The starting design is a nanobody (VHH) of 124 residues with no reliably predicted position on its target, a DUF6916 family protein from Gammaproteobacteria. Every structure and binding outcome here comes from computer prediction, not measurement.

Target sequence, possibly one domain of the protein: MAELPTHAAFESQLNNTFEVQYDPEKPPEILTLKHISEISSIGGGFAGYGMTFVAPLAEGYLMQKQWPMKNDTLGEFSLFLVPGGPKEDSFEYNATLTFKQS

Starting design: QVQLQESGGGLVQAGGSLRLSCAASEHIPGQEYVGWFRQAPGKEREFVAAINVNGGTTYYADSVKGRFTISRDNAKRTQYLQMSSLKPEDTAVYYCAADGLPPGDDSGIMTFYWGQGTQVTVSS

Here is the predicted structure of the unmutated complex.
């Protein structure tokens, strides 16, 4: 069972890069973690937080999908990425994580 | 091959208005966003405006917010940029852009298609 990194683990990688390997024959897409929110309660015994990743505005972008990701420190995991549209010089992606509080 | 054709550029005095149009030659499968970018001499290309073709949500660069309006006619595959209260700083080549899935590629990577550009010059 592959578990996601913790909030603290992701926070330790603020401004660091994450790879999205979509085709083993091609270079991965490189995302940079630019924002991670505080954990907040969302009711019913659940909590969550959000992250914003950015990539340079280029010839393409990742569609909304669960993507396999890799970070040199955190290892391999998957995140559901929601493209937020083009911005000034970048393309943003949002990930929202929801989990049961112990 | 998909081609995007801009029109409506030209010379206008500061405070004036222009309306740019961009039409796609054919349907682009998987399309979600269409928009406009601009590039002034000696500067990098910058985002101006975009609209989601499915829900109509619009996005604007801060520098044009309140002055420019993007719209889309899906039946004509045409987006428009209404530019008002133009400033000399708006002088640039304006490029339309549209996204979609490349033919025969199931990877989930969306591709941007670009027009050749139309010049907008705002004189003081």
């Amino acid at each position: 069972m592959a578990e996601l990194p913790t909030h603290a683990a992701f926070e330790s990688q603020l401004n660091n890069t994450f790879e999205v390997q979509y085709d083993p024959e091609k270079p991965p897409e490189i995302l940079t973690l630019k924002h991670i929110s505080e954990i907040s309660s969302i009711g019913g015994g659940f909590a969550g937080y959000g992250m914003t990743f950015v990539a340079p505005l280029a010839e393409g972008y990742l569609m909304q999908k669960q993507w396999p990701m890799k970070n040199d420190t955190l290892g391999e995991f998957s995140l559901f990425l929601v493209p937020g549209g083009p911005k000034e010089d970048s393309f943003e992606y949002n990930a929202t994580l929801t989990f049961k509080q112990s | 091959q998909v081609q995007l054709q801009e029109s409506g550029g030209g010379l206008v005095q500061a405070g004036g208005s222009l309306r740019l149009s961009c039409a796609a030659s054919e349907h682009i499968p998987g399309q979600e966003y269409v928009g406009w970018f601009r590039q002034a001499p000696g500067k990098e290309r910058e985002f101006v405006a975009a609209i989601n073709v499915n829900g109509g949500t619009t996005y604007y660069a801060d520098s044009v917010k309140g002055r420019f309006t993007i719209s889309r006619d899906n039946a004509k595959r045409t987006q428009y940029l209404q530019m008002s209260s133009l400033k000399p700083e708006d002088t640039a080549v304006y490029y339309c852009a549209a996204d979609g899935l490349p033919p025969g590629d199931d990877s989930g990577i969306m591709t941007f298609y670009w027009g050749q550009g139309t010049q907008v010059t705002v004189s003081s």

Numbering runs sequentially along each chain rather than following an antibody scheme. Substitutions are always in the binder, and each trial is compared with the working design, the best one so far.

## Trial 1

Q: CDR3 residues G100 and F112 have no dependable contacts. What does G100→A + F112→L do?

A: Predicted binding is weaker, so the starting design stays. The binder still has no settled position, leaving the loss unexplained.

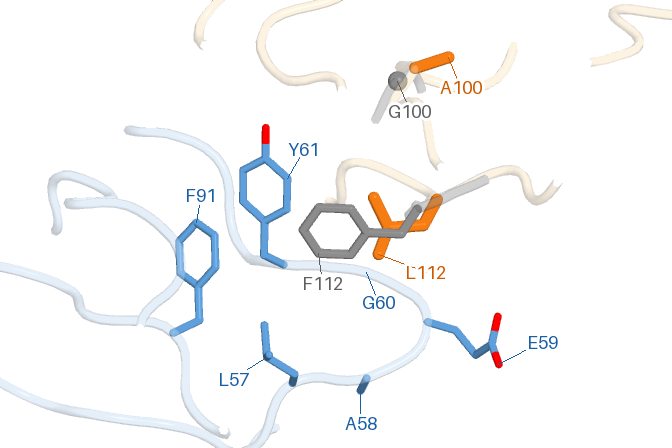
F112→L and G100→A near target E59, G60 and Y61, with old side chains gray, new ones orange and target residues blue. Each close-up shows one of several predicted models, with close polar atoms joined by dashes; some don't hold up in repeat predictions, and the text doesn't count them.

## Trial 2

Q: E32 in CDR1 and I109 and F112 in CDR3 lack known partners. How does E32→Y + I109→D + F112→G fare?

A: Predicted affinity is lower, and the variant is dropped. Its placement remains uncertain, though losing two hydrophobic side chains may matter.

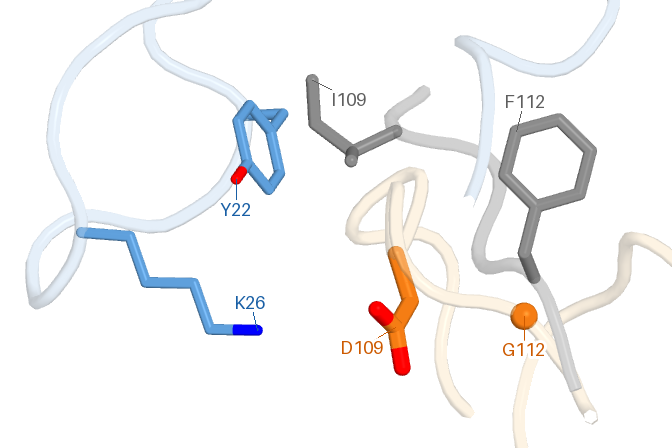
F112→G and I109→D with target Y22 and K26, the old binder overlaid on the new pose.

## Trial 3

Q: Y59 in CDR2 and G108 and T111 in CDR3 have no established contacts. What follows from Y59→L + G108→P + T111→S?

A: Predicted binding is about the same. No clear interface emerges, and the starting design remains.

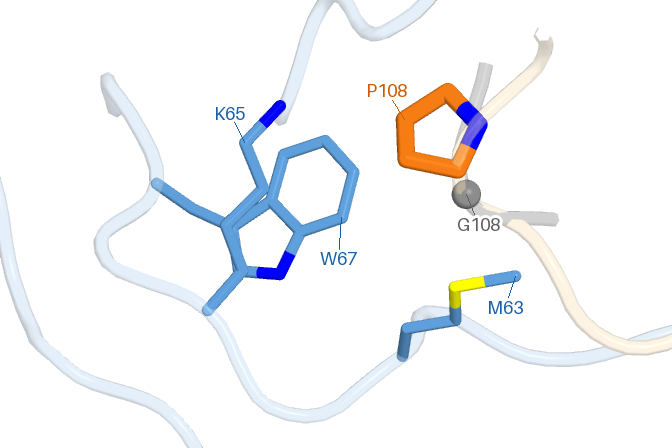
G108→P near target M63, K65 and W67.

## Trial 4

Q: CDR3 residues D99 and M110 have no reliable partners. What about D99→Y + M110→I?

A: The pair gives weaker predicted binding and is discarded. There are still no trustworthy contacts to say why.

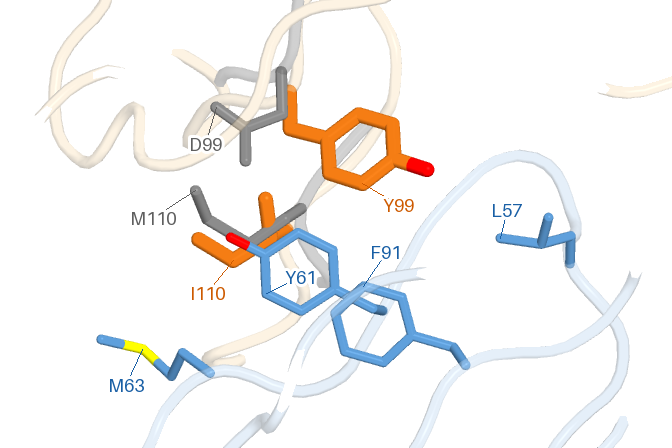
M110→I and D99→Y near target L57, Y61, M63 and F91.

## Trial 5

Q: Neighbours I109 and M110 have no defined contacts. What does I109→L + M110→V do?

A: Predicted binding is stronger, and this becomes the working design. The binder now has a credible position. L109 rests against target Y22 and Y61, while V110 lies against target Y61 and M63 and pairs backbones with Y61. Valine favors extended backbones, which may help CDR3 line up along this target strand, but both residues changed together.

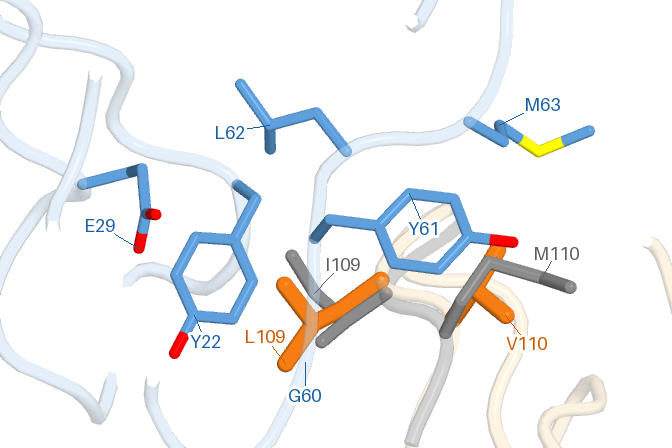
M110→V and I109→L with target Y22, Y61 and M63.

## Trial 6

Q: D99 touches and hydrogen-bonds to target Y61, and L109 contacts target Y22 and Y61. How does D99→E + L109→N fare?

A: Predicted affinity is far lower, and neither is kept. The binder loses its defined position. Asparagine probably covers the aromatic rings poorly, and the longer glutamate may misplace the hydrogen bond.

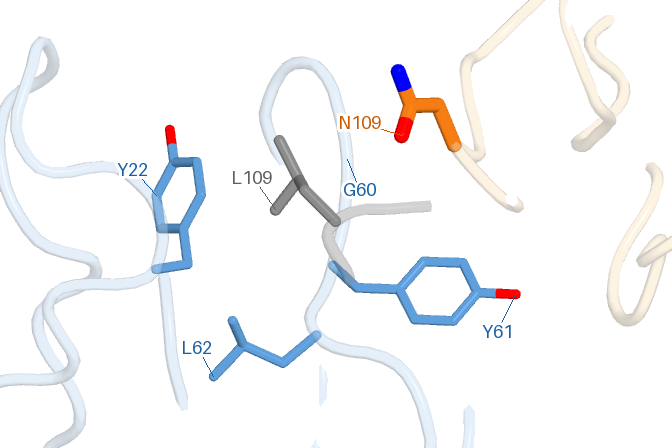
L109→N near target Y22 and Y61, the variant overlaid on the earlier design's pose.

## Trial 7

Q: L109 meets target Y22 and Y61, while F112 lies on target G60 and Y61 and pairs backbones with E59. What follows from L109→P + F112→Y?

A: Much weaker predicted binding rules the pair out. The placement is again uncertain. Proline may distort the extended loop, although tyrosine's added hydroxyl could also contribute.

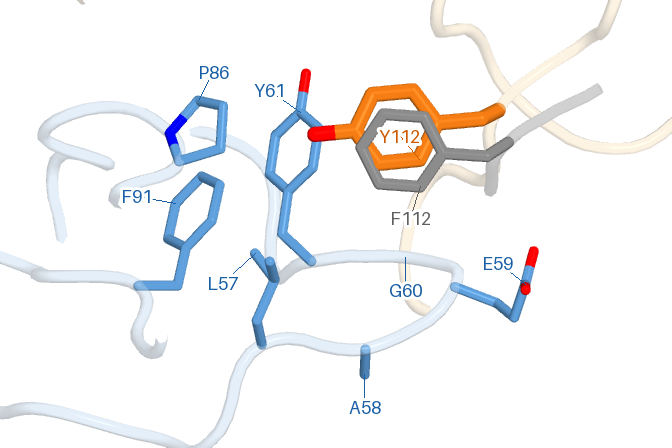
F112→Y near target E59, G60, Y61 and F91.

## Trial 8

Q: G55 in CDR2 has no steady contact, L109 touches target Y22 and Y61, and T111 grazes target E59 and G60. What about G55→T + L109→Y + T111→K?

A: Predicted affinity is higher, and all three enter the working design. Y109 spreads over target Y22, E59, G60 and Y61 and hydrogen-bonds to the G60 backbone. T55 and K111 add no firm contact, so tyrosine's ring and hydroxyl are the likeliest, though unproven, source of the gain.

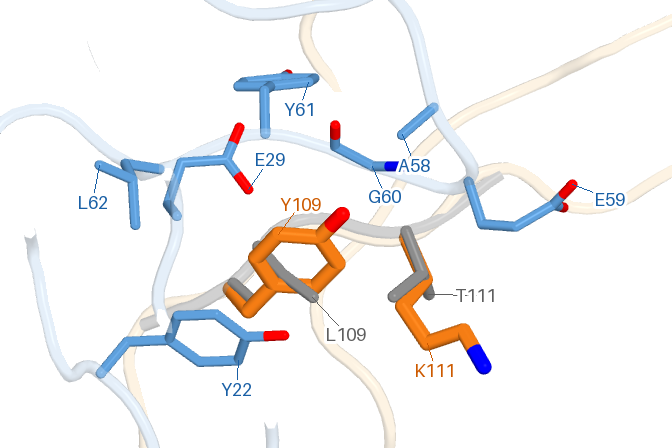
L109→Y and T111→K with target Y22, E59, G60 and Y61.

## Trial 9

Q: Y59 brushes target G84 and G85, G108 pairs backbones with target M63, and V110 pairs with target Y61 while touching Y61 and M63. What does Y59→T + G108→L + V110→Q do?

A: Predicted binding is weaker, so the working design stands. Yet T59 reaches target K87, L108 meets target M63, K65 and W67, and Q110 adds a hydrogen bond to target Y61. These extra contacts do not explain the loss.

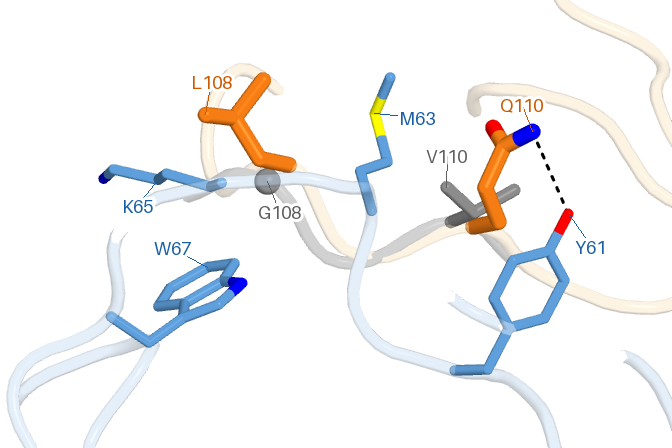
V110→Q and G108→L with target Y61, M63, K65 and W67.

## Trial 10

Q: Y109 covers target Y22 and E59 to Y61, bonding to G60, and V110 sits against target Y61 and M63. How does Y109→W + V110→Y fare?

A: The larger pair has lower predicted affinity and is set aside. Y110 keeps valine's contacts. W109 gains target L62 but loses E59 and the G60 hydrogen bond, which suggests that ring size cannot replace the hydroxyl.

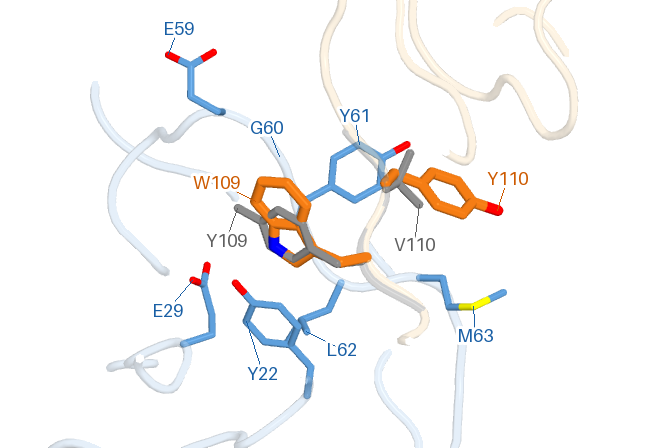
Y109→W and V110→Y with target Y22, G60, Y61, L62 and M63.

## Trial 11

Q: G108 pairs backbones with target M63, and Y109 spans target Y22 and E59 to Y61. What follows from G108→Q + Y109→E?

A: Predicted binding is far weaker, and the variant is dropped. No reliable position survives. Glutamate gives up the ring and puts negative charge near target E29 and E59, a plausible cause, though Q108 may share responsibility.

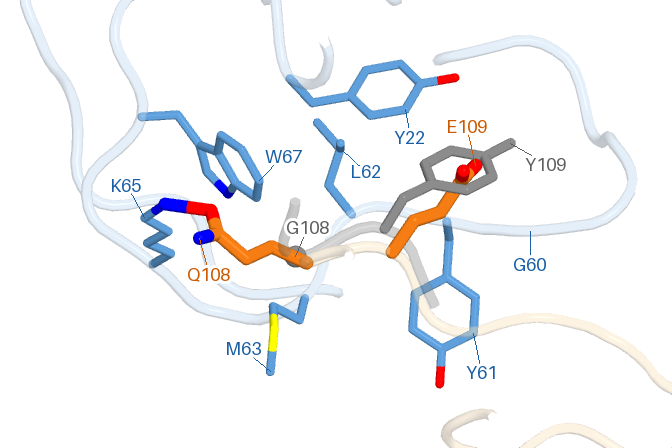
Y109→E and G108→Q near target Y22, Y61 and M63.

## Trial 12

Q: Y33 in CDR1 contacts target Y61, G85 and F91, A50 in CDR2 grazes target P86, and Y109 spans target Y22 and E59 to Y61. What about Y33→I + A50→I + Y109→Q?

A: Predicted affinity is lower, leaving the working design unchanged. I50 settles against target P86, but I33 only skims target Y61, and Q109 touches and bonds to target Y22 alone. Losing two broad rings probably outweighs the new contacts.

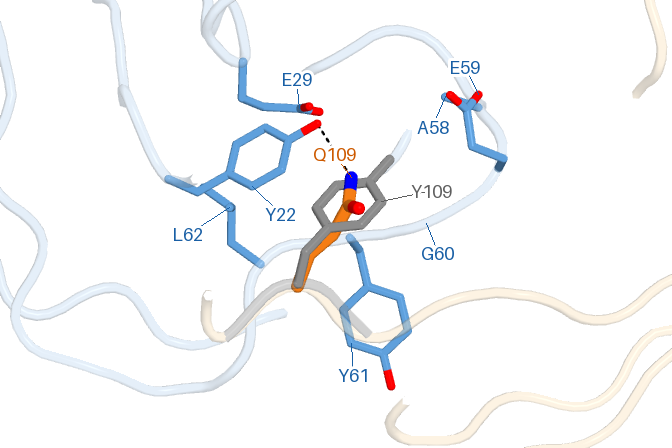
Y109→Q with target Y22, E59, G60 and Y61.

## Trial 13

Q: E32 only brushes target Y61, and A50 target P86. What does E32→Q + A50→H do?

A: Stronger predicted binding makes this the working design. H50 lies against target G85 and P86 and hydrogen-bonds to the P86 backbone, while Q32 makes only light contacts. Binder Y33, Y59 and F112 also gain contacts along target G84 to K87. Histidine's polar ring seems suited to this loop's exposed backbone, though removing the charge at 32 may help too.

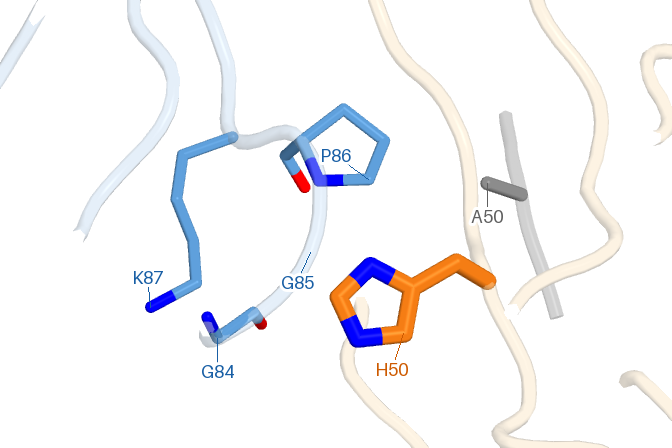
A50→H with target G84, G85, P86 and K87.

## Trial 14

Q: Y33 bonds to the target P83 backbone and touches G84 and G85, D99 bonds to target Y61, and F112 contacts target G60, Y61, P86 and F91. How does Y33→N + D99→R + F112→Y fare?

A: Predicted binding is weaker, and none is kept. N33 has no steady contact, R99 retains only its hydrogen bond, and Y112 loses target P86 and F91. Framework F47 also leaves target P86 to E88, so a looser hold on that loop is the likely cost.

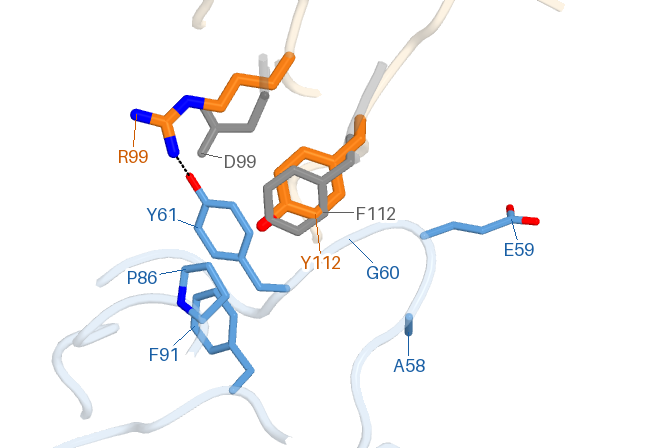
F112→Y and D99→R with target E59, Y61, P86 and F91.

## Trial 15

Q: Y33 holds target P83 to G85, and G108 pairs backbones with target M63. What follows from Y33→N + G108→Y?

A: Lower predicted affinity leaves the working design in place. Y108 keeps the pairing and rests on target M63, K65 and W67, but N33 merely grazes target Y61. Binder F47 and H50 also shed loop contacts, suggesting that Y33 helps seat the target loop.

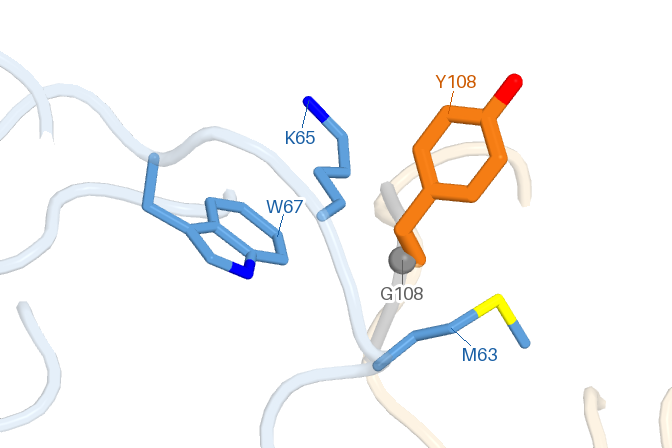
G108→Y with target M63, K65 and W67.

## Trial 16

Q: H50 touches target G85 and P86 and bonds to the latter, while G108 pairs with target M63. What about H50→Y + G108→Y?

A: Predicted binding is weaker, so both are discarded. Y108 makes the same contacts as before, but Y50 loses target G85 and the hydrogen bond. Tyrosine may be too long to bond where histidine does.

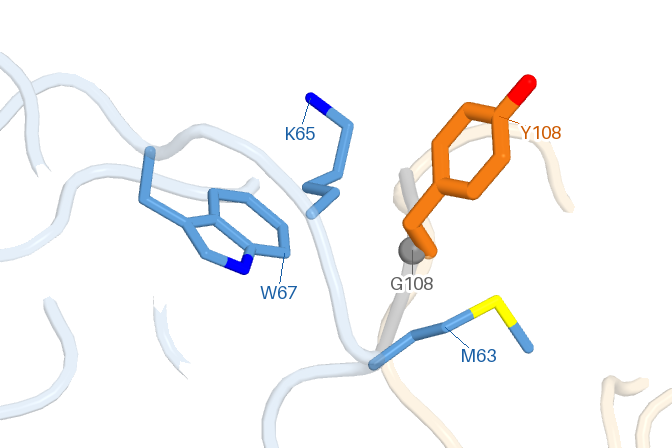
G108→Y beside target M63, K65 and W67.

## Trial 17

Q: N54 in CDR2 has no steady contact, and G108 pairs with target M63. What does N54→G + G108→Y do?

A: Predicted affinity is lower, and the variant is dropped. G54 makes no steady contact either, while Y108 again covers target M63, K65 and W67. Binder A61 loses target E88, as in trial 16. Bulk at 108 may shift the binder unfavorably, though it was never tried alone.

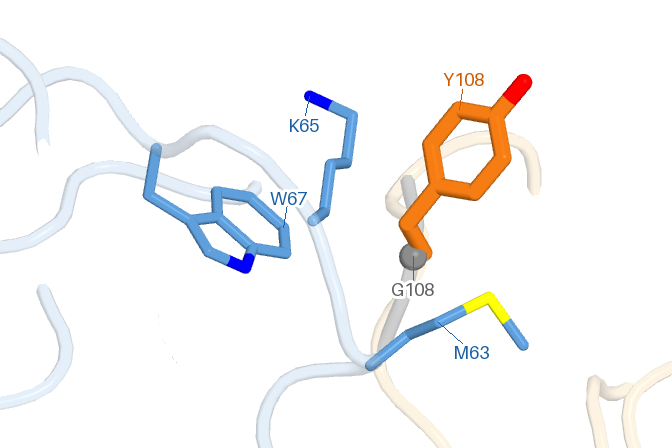
G108→Y shown with target M63, K65 and W67.

## Trial 18

Q: D99 touches and hydrogen-bonds to target Y61, and S107 in CDR3 contacts target Y22. How does D99→F + S107→T fare?

A: Predicted binding is much weaker, and the working design stays. F99 meets target Y61 and P86 but cannot make the hydrogen bond, and T107 moves to target D23. Binder F47 and F112 lose target P86, so the new ring may crowd them out.

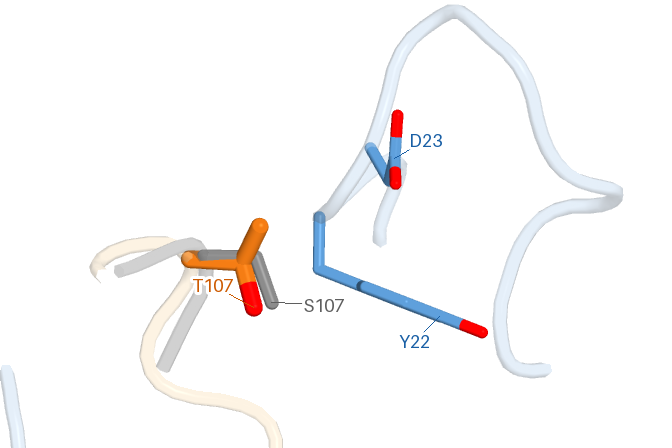
S107→T with target Y22 and D23.

## Trial 19

Q: K111 now forms a salt bridge with target E59, while F112 pairs backbones with E59 and contacts target G60, Y61, P86 and F91. What follows from K111→Y + F112→L?

A: Predicted affinity is higher, and both join the working design. Y111 lies against target E59 and hydrogen-bonds to target K26. L112 keeps the pairing and its contact with target P86, and Q32 gains a bond to the target Q64 backbone. These gains may outweigh an exposed salt bridge. F112→L was also part of trial 1's loss, so its effect may depend on the accompanying residues.

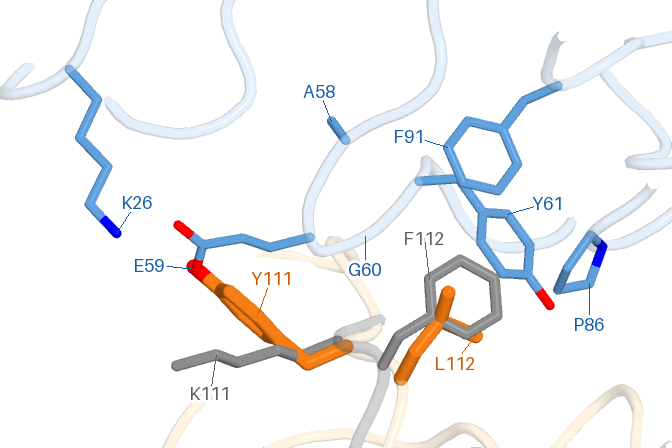
F112→L and K111→Y with target K26, E59 and P86.

## The final design

The best design overall comes from trial 19 and carries E32→Q + A50→H + G55→T + I109→Y + M110→V + T111→Y + F112→L. Its predicted binding is far stronger than the start's, and its modelled interface is moderately confident.

Final sequence: QVQLQESGGGLVQAGGSLRLSCAASEHIPGQQYVGWFRQAPGKEREFVAHINVNTGTTYYADSVKGRFTISRDNAKRTQYLQMSSLKPEDTAVYYCAADGLPPGDDSGYVYLYWGQGTQVTVSS

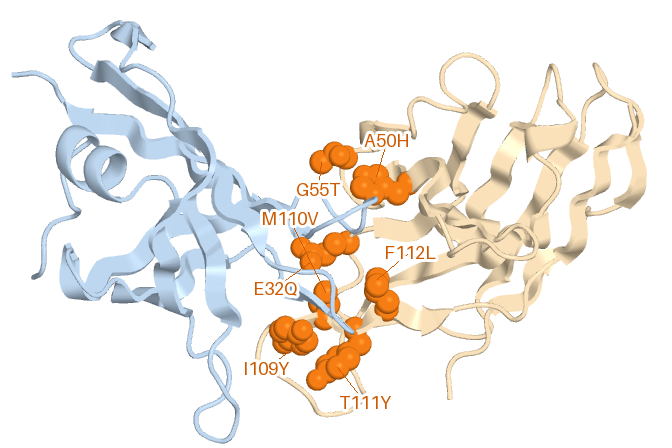
The whole final complex, target pale blue and binder pale orange, with side chains that differ from the start as orange spheres.

## What this target wants

The predictions favor a CDR3 that runs along target E59 to M63, with binder positions 108, 110 and 112 pairing backbones with M63, Y61 and E59. They favor glycine at 108, compact valine at 110 and a hydrophobic residue at 112. Tyrosine at 109 covers target Y22 and Y61 and bonds to G60, tyrosine at 111 reaches target K26, and a short aspartate at 99 bonds to target Y61.

The target loop from P83 to E88 is the other anchor. Here the predictions favor rings that can also bond to backbone, binder Y33 and H50, supported by framework F37 and F47 and by Y59. Neutral Q32 reaches target M63 and Q64 nearby.

The predictions disfavor acidic, amide or proline residues at 109, bulk at 108, larger residues at 99 and loss of the ring at 33. Every trial combined substitutions, so these preferences are inferences, and extra contacts alone did not ensure stronger predicted binding.